An asparagine sits at the heart of a helical site on the target, a DUF465 domain-containing protein from Nitrospinota. The starting nanobody meets it with hydrogen bonds from a tyrosine and an arginine, and rests a tryptophan against it.

Target sequence: MEIKKETLEKILNSDPNFERLYSEHSKLEIKIEDLNKIRFPTTGEEIEKKQHQKQKLALKDKMELILNQAK

Starting nanobody: QVQLVESGGALVQPGGSLRLSCAASGFTFSHFYTRWYRQAPGKEREWVAGMLPDDSSGSYEDSVKGRFTISRDDARNTVYLQMNSLKPEDTAVYYCNVIAGEVYWGQGTQVTVSS

The predicted pose of the binder on its target:
């Protein structure tokens, strides 16, 4: 996420909707990290990881739009 | 299970100093956004300071900037709020907060600044 620290913290701490998006993004990071610990993932686990990565990217894009509008 | 436990709140005179601690279990502070909030009697809870993951510097609400310092001890998995030059306006319950998937709150620790 190529977002200025100052802008991120300002919006994160003043906008409950943005906090929710940040929290959802954090949940996906945790899920992906857990899946990364699996040595020989099943096809289902690989699909789940790719789904989380796609959702995480969508959340990142949405957050970046909000932060750019606050500039 | 994530738990946050604050400690260090006390009664101090104006101009004094305190260090608040927030000990965590169930996660590692360095991977997650950690915040201090405070709530004075009759007022809404307000953000005081925050520390982004993998960042050793903090950010501060304007009224505490230069007086308060957030820091992290990774070995003890503990976040601190060093409060210097305390004023009566700093009187509040101080809460530790983390965003680690969910948003977690500690129980709060009372800081009272009075003569």

The structures and binding effects described here are inferred by computation, not observed in experiments. Numbering runs sequentially along each chain, and residues belong to the nanobody unless marked as the target's. Each design is compared with the parent sequence, the best one so far.

## Design 1: F32L and S59D

Phe32 in CDR1 leans on target Ile30, and Ser59 in CDR2 hydrogen-bonds to target Glu9. What do F32L and S59D do?

Result: They are predicted to weaken binding greatly, and no reliable complex emerges. Aspartate may repel target Glu9, though the lost aromatic ring could also matter.

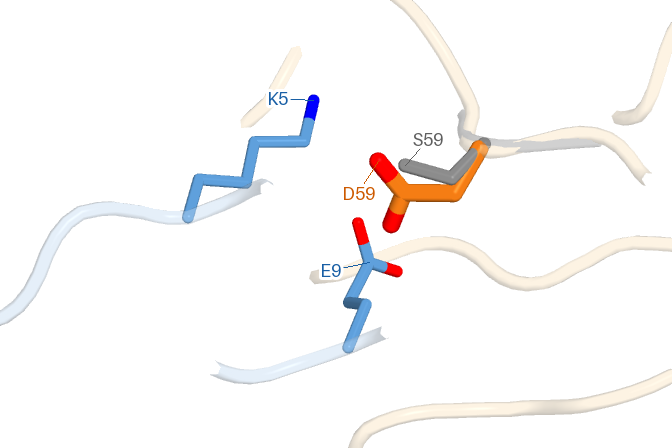
S59D is overlaid on the parent's pose near target Lys5 and Glu9, with the old side chain gray, the new one orange and target residues blue. Here and below, any dashes link polar atoms that lie close in one sampled model; some don't hold up in repeat predictions, and the text doesn't count them.

## Design 2: I99L and A100Y

In CDR3, Ile99 lies against target Tyr22 and Ser23, while Ala100 grazes target Ser26 and Ile30. How do I99L and A100Y fare?

Result: This design is expected to be a much weaker binder. Leu99 keeps the same partners and Tyr100 meets target Ile30, so the contacts do not explain the drop.

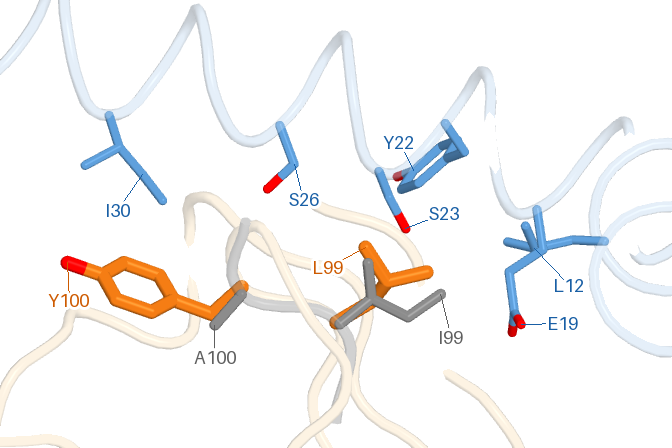
I99L and A100Y are shown with target Tyr22, Ser23 and Ile30.

## Design 3: A100Y and E102G

Ala100 makes only light contact, but nearby Glu102 forms a salt bridge with target Lys27. What happens with A100Y and E102G?

Result: The pair is expected to hurt. Tyr100 reaches target Ile30, while Gly102 has no lasting partner. The lost bridge or the bulky ring could be responsible.

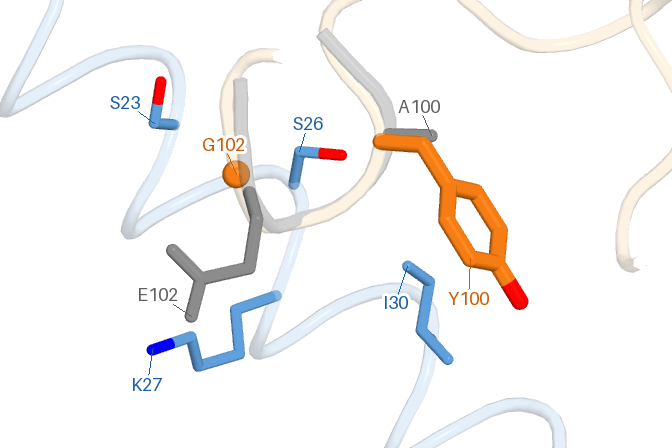
A100Y and E102G appear beside target Lys27 and Ile30.

## Design 4: H31R and S59R

His31 in CDR1 has no regular partner, and Ser59 bonds to target Glu9. What comes of two arginines, H31R and S59R?

Result: Predicted binding is essentially unchanged, and the parent sequence stays. Arg31 forms a salt bridge with target Glu33, and Arg59 lies along target Glu6, Glu9 and Lys10. Ser57 loses its hydrogen bond to target Lys5, perhaps offsetting these gains.

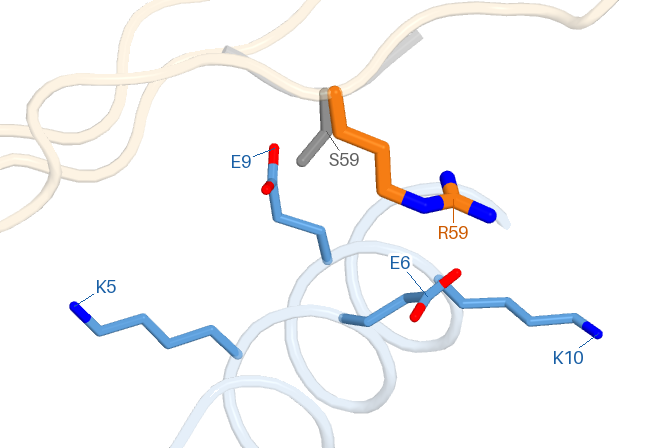
S59R is shown among target Lys5, Glu6, Glu9 and Lys10.

## Design 5: F32I and A100T

Phe32 rests on target Ile30, which Ala100 also brushes. How do the beta-branched replacements F32I and A100T perform?

Result: The design is far inferior by the score and has no dependable pose. Side chains that branch close to the backbone may fit poorly against this helix.

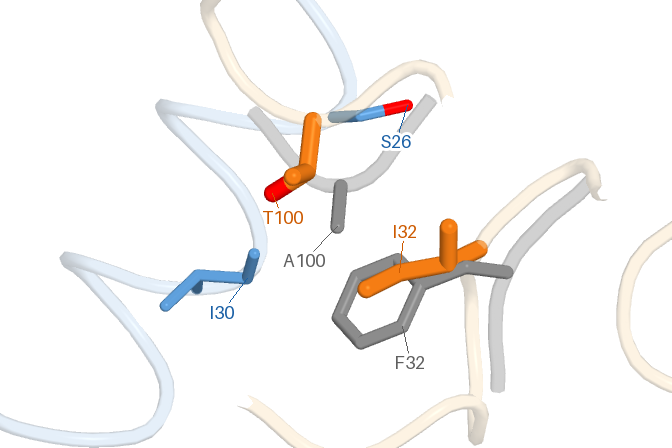
F32I and A100T appear with target Ser26 and Ile30.

## Design 6: Y33Q and E102A

Tyr33 in CDR1 hydrogen-bonds to target Glu9 and Asn13 and touches target Leu12 and Tyr22. Glu102 pairs with target Lys27. What follows from Y33Q and E102A?

Result: Binding is predicted to diminish sharply, and the nanobody's placement becomes uncertain. Glutamine can hydrogen-bond but probably cannot replace the ring's broad surface, although E102A may contribute.

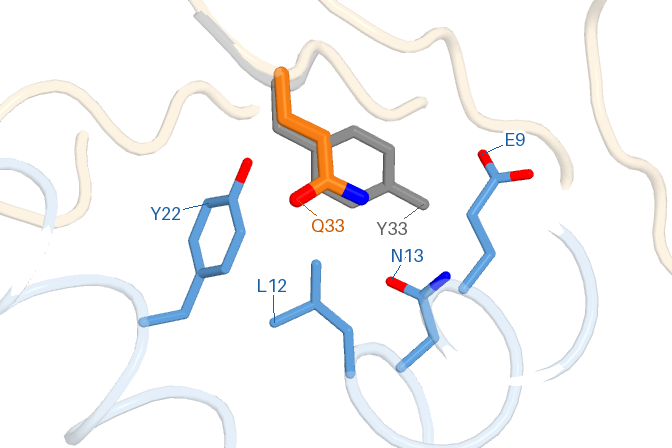
Y33Q is overlaid on the parent's pose beside target Glu9, Leu12, Asn13 and Tyr22.

## Design 7: P53F and I99Y

Pro53 in CDR2 skims target Tyr22, and Ile99 sits against target Tyr22 and Ser23. What is the effect of two aromatic rings, P53F and I99Y?

Result: They are expected to hurt badly, with no trustworthy complex. Crowding around target Tyr22 is plausible, as is a change in loop shape without proline.

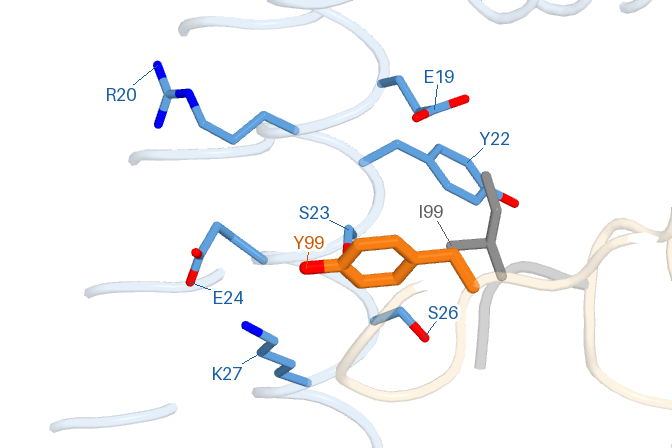
I99Y is superimposed on the parent's pose near target Glu19, Tyr22 and Ser23.

## Design 8: R35T and A100F

Arg35 in CDR1 hydrogen-bonds to target Asn13 and forms a salt bridge with target Glu19. Ala100 just reaches target Ser26 and Ile30. What do R35T and A100F bring?

Result: A much weaker binder is expected, and its pose is unresolved. Short, neutral threonine probably cannot replace arginine's interactions, and Phe100 may add unwelcome bulk.

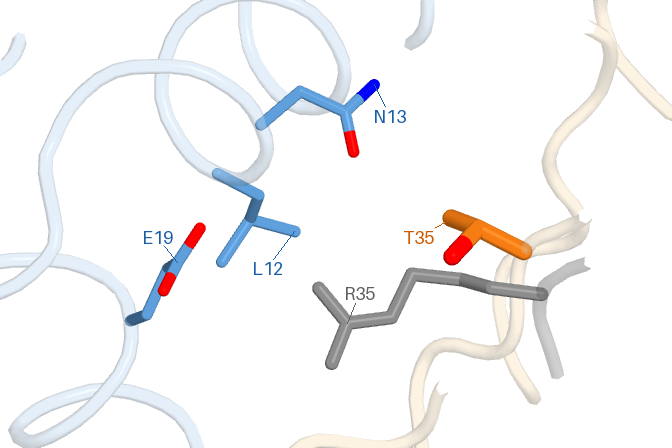
R35T is shown with target Leu12, Asn13 and Glu19.

## Design 9: I99L and E102G

Ile99 contacts target Tyr22 and Ser23, and Glu102 bridges to target Lys27. What happens when I99L and E102G come together?

Result: They are predicted to strengthen binding, and both enter the parent sequence. Leu99 contacts target Glu19 and Ser23, and the backbones of Ala100 and Gly102 now hydrogen-bond to that serine. His31 gains contact with target Ile30 and Phe32 with target Ser26, while Tyr33 leaves target Tyr22 and Gly101 loses its bond to target Ser26.

Flexible glycine may let CDR3 settle around target Ser23. Each mutation fares poorly alongside A100Y, which suggests that the tyrosine is the liability in designs 2 and 3.

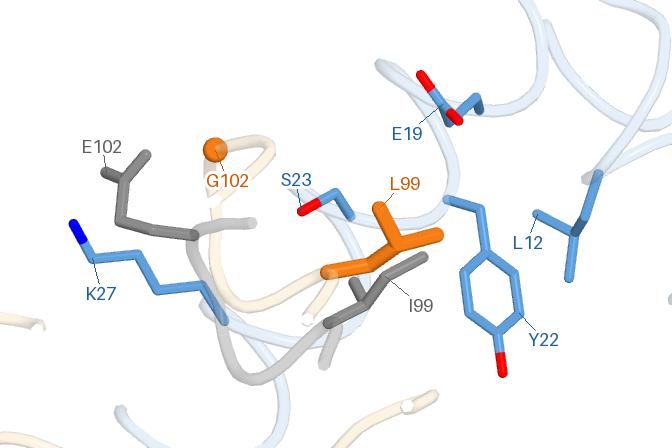
I99L and E102G appear with target Glu19, Tyr22, Ser23 and Lys27.

## Design 10: D55K and A100Y

Asp55 in CDR2 forms a salt bridge with target Lys5, and the Ala100 backbone bonds to target Ser23. How do D55K and A100Y compare?

Result: This design is far inferior by the score. Lys55 still touches target Lys5, but the bridge passes to Asp54. Tyr100 meets target Lys27, and backbone bonds from positions 100 and 101 to target Ser23 are lost. Charge repulsion and a displaced CDR3 may both contribute.

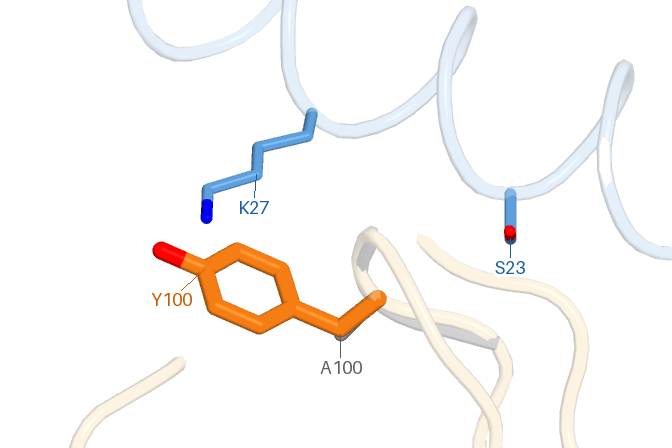
A100Y is shown beside target Ser23 and Lys27.

## Design 11: S59G and G101D

Ser59 bonds to target Glu9, while Gly101 holds target Ser23 through its backbone. What do S59G and G101D change?

Result: They are predicted to diminish binding greatly. Gly59 bonds to target Glu9 through its backbone, but Asp101 contacts target Lys27 in place of the serine. A side chain here may prevent the loop's close approach.

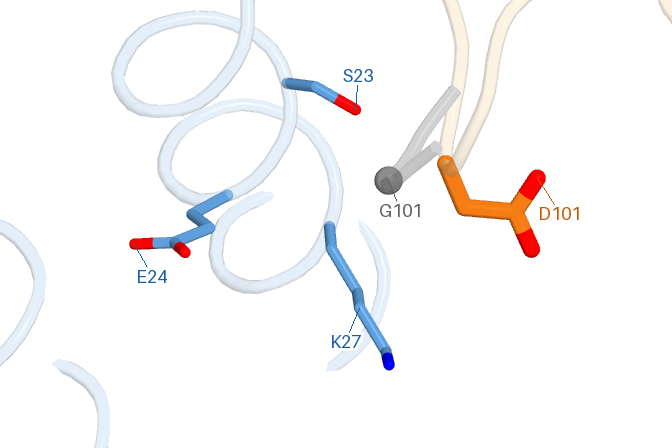
G101D appears with target Ser23, Glu24 and Lys27.

## Design 12: Y33R and G50N

Tyr33 engages target Glu9, Leu12 and Asn13, and Gly50 in CDR2 hardly reaches that glutamate. How does the site receive Y33R and G50N?

Result: The pair is expected to hurt severely, leaving no convincing pose. Arginine's charge suits target Glu9, but it may not reproduce the ring's fit, and Asn50 may lack room.

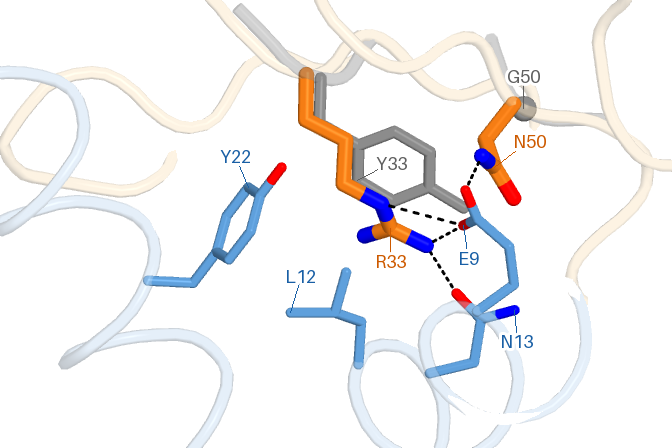
Y33R and G50N are shown with target Glu9, Leu12 and Asn13.

## Design 13: H31L and F32V

His31 touches target Ile30, and Phe32 spans target Ser26, Lys27 and Ile30. What comes of the aliphatic replacements H31L and F32V?

Result: A weaker binder is expected. Leu31 contacts target Ile30 and Glu33, and Tyr33 regains target Tyr22, but Val32 only grazes the helix. Valine is probably too small to cover this patch.

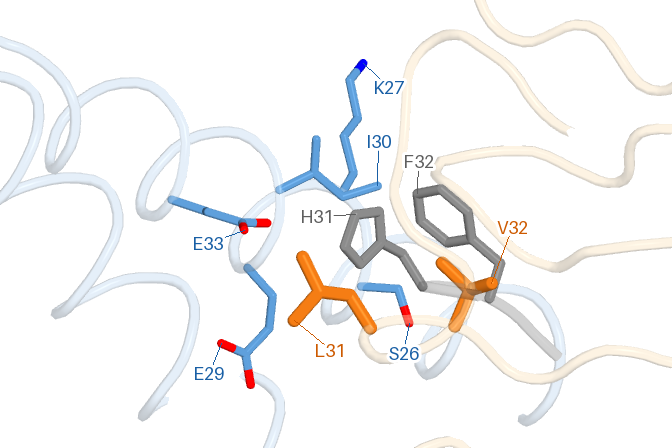
H31L and F32V appear near target Ser26, Ile30 and Glu33.

## Design 14: F29A and S59R

Phe29 in CDR1 has no lasting target contact, and Ser59 bonds to target Glu9. What do F29A and S59R do?

Result: They are predicted to boost binding, and both join the parent sequence. Arg59 lies against target Glu6 and Glu9, while Ala29 has no partner. Positive charge plausibly suits this acidic patch, but S59R brings no net gain in design 4, so it cannot take sole credit.

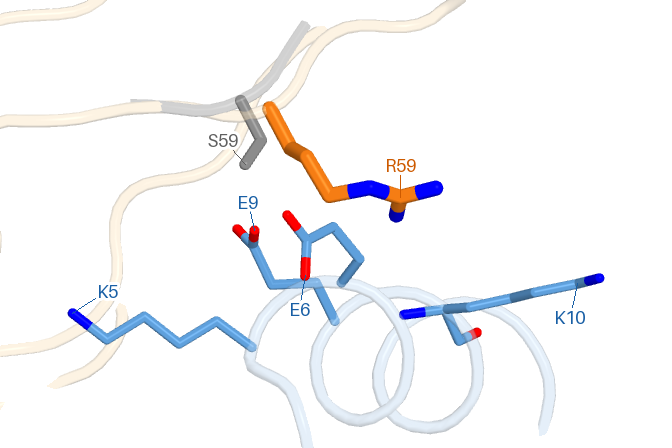
S59R is shown with target Lys5, Glu6, Glu9 and Lys10.

## Design 15: H31R and A100Y

His31 rests on target Ile30, and the Ala100 backbone bonds to target Ser23. How do H31R and A100Y fare?

Result: Binding is predicted to weaken greatly. Arg31 keeps target Ile30 and bridges to target Glu33, but approaches the like charge of target Lys37. Tyr100 shifts to target Lys27, and Gly101 loses a bond to target Ser23, again suggesting that bulk disturbs this loop.

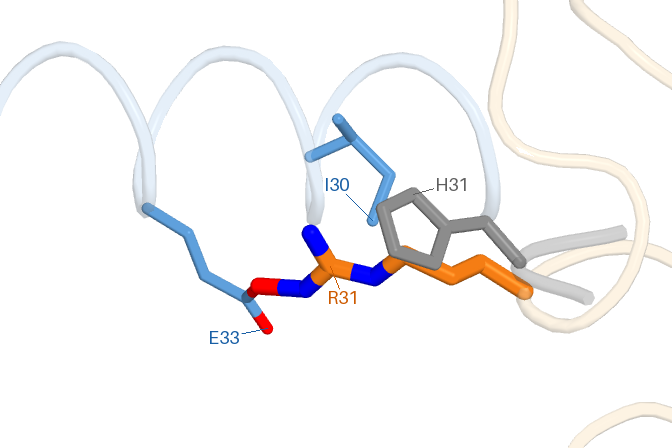
H31R appears beside target Ile30 and Glu33.

## Design 16: G50V and D55N

Gly50 lightly touches target Glu9, and Asp55 pairs with target Lys5. What is the effect of G50V and D55N?

Result: The design is far inferior by the score and cannot be placed reliably. Neutral asparagine cannot form a salt bridge, and valine may crowd position 50. Either could explain the loss.

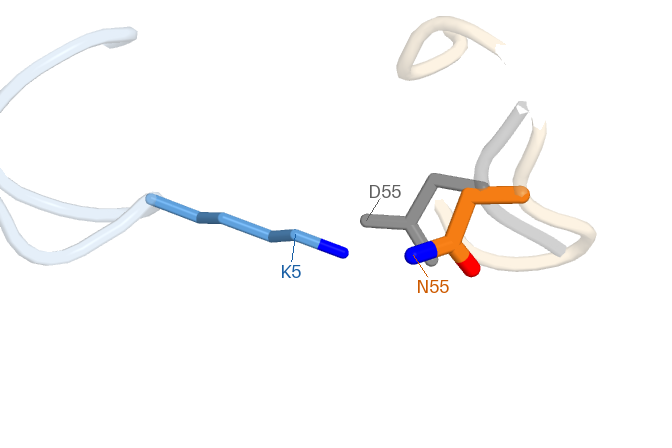
D55N is overlaid on the parent's pose next to target Lys5.

## Design 17: F32Y and L52H

Phe32 covers target Ser26, Lys27 and Ile30, while Leu52 in CDR2 nestles against target Lys5 and Leu8. What follows from F32Y and L52H?

Result: This is expected to be a much weaker binder. Tyr32 keeps the same partners and Leu99 gains target Leu12, but His52 trades its packing for a hydrogen bond to target Tyr22. Lost hydrophobic contact is the likelier cause, though neither mutation is tested alone.

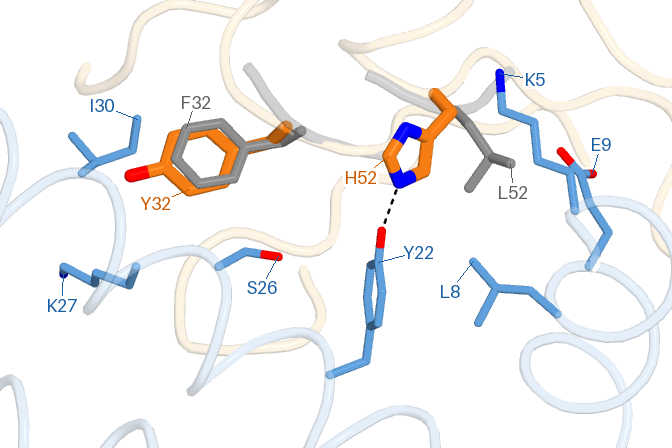
F32Y and L52H are shown with target Lys5, Leu8, Tyr22 and Ile30.

## Design 18: S30R and D54R

Neither Ser30 in CDR1 nor Asp54 in CDR2 touches the target consistently. What do S30R and D54R bring?

Result: They are expected to help, and both are carried forward. Neither arginine finds a steady partner, so direct contacts do not explain the gain. Longer-range attraction to the target's glutamates is one possibility.

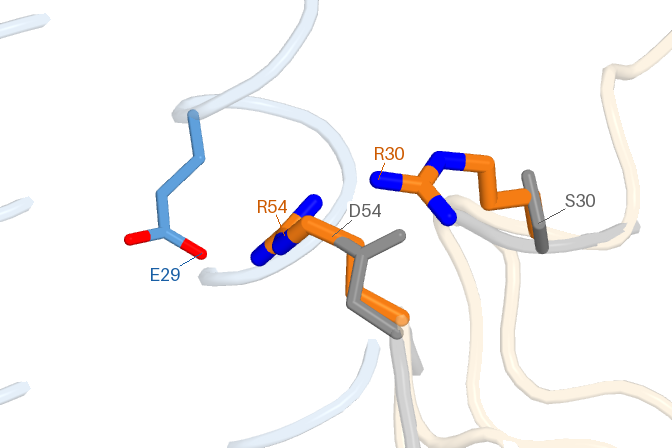
S30R and D54R appear with target Glu29.

## What the target wants

Design 18 is the best overall. It carries F29A, S30R, D54R, S59R, I99L and E102G, has a confidently modelled interface, and is expected to be a much stronger binder than the start.

Final nanobody: QVQLVESGGALVQPGGSLRLSCAASGFTARHFYTRWYRQAPGKEREWVAGMLPRDSSGRYEDSVKGRFTISRDDARNTVYLQMNSLKPEDTAVYYCNVLAGGVYWGQGTQVTVSS

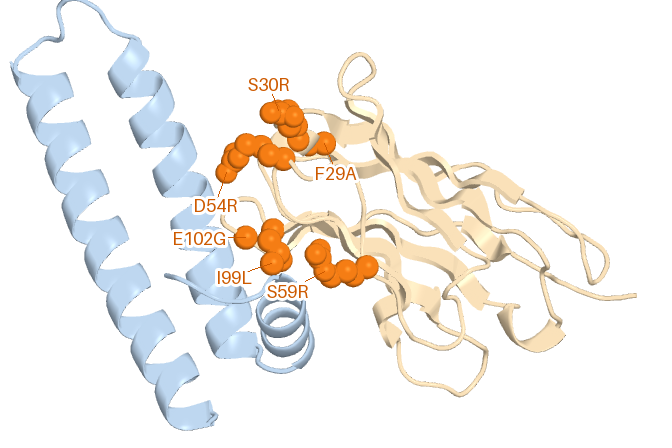
The final complex shows the target in pale blue and the binder in pale orange, with side chains that differ from the start as orange spheres.

The predictions favor a core of aromatic Tyr33 and positive Arg35, which engage target Glu9, Asn13 and Glu19, with framework Tyr37 and Trp47 also meeting the asparagine. In CDR2 they favor hydrophobic Leu52 against target Leu8 and acidic Asp55 opposite target Lys5. Arg59 forms a salt bridge with target Glu9 in the final model, despite lying near that lysine.

Further along the target, the predicted preference is for aromatic Phe32 over target Ile30, and for aliphatic Leu99 followed by small Ala100, Gly101 and Gly102, whose backbones grip target Ser23. Arginines at peripheral positions 30 and 54 are favored as a pair.

Because mutations come in pairs, individual blame remains an inference. Still, the predictions argue against enlarging positions 50, 100 or 101, shrinking Phe32, replacing Tyr33 or Arg35, making position 52 polar, removing the charge of Asp55, or placing an acid at 59.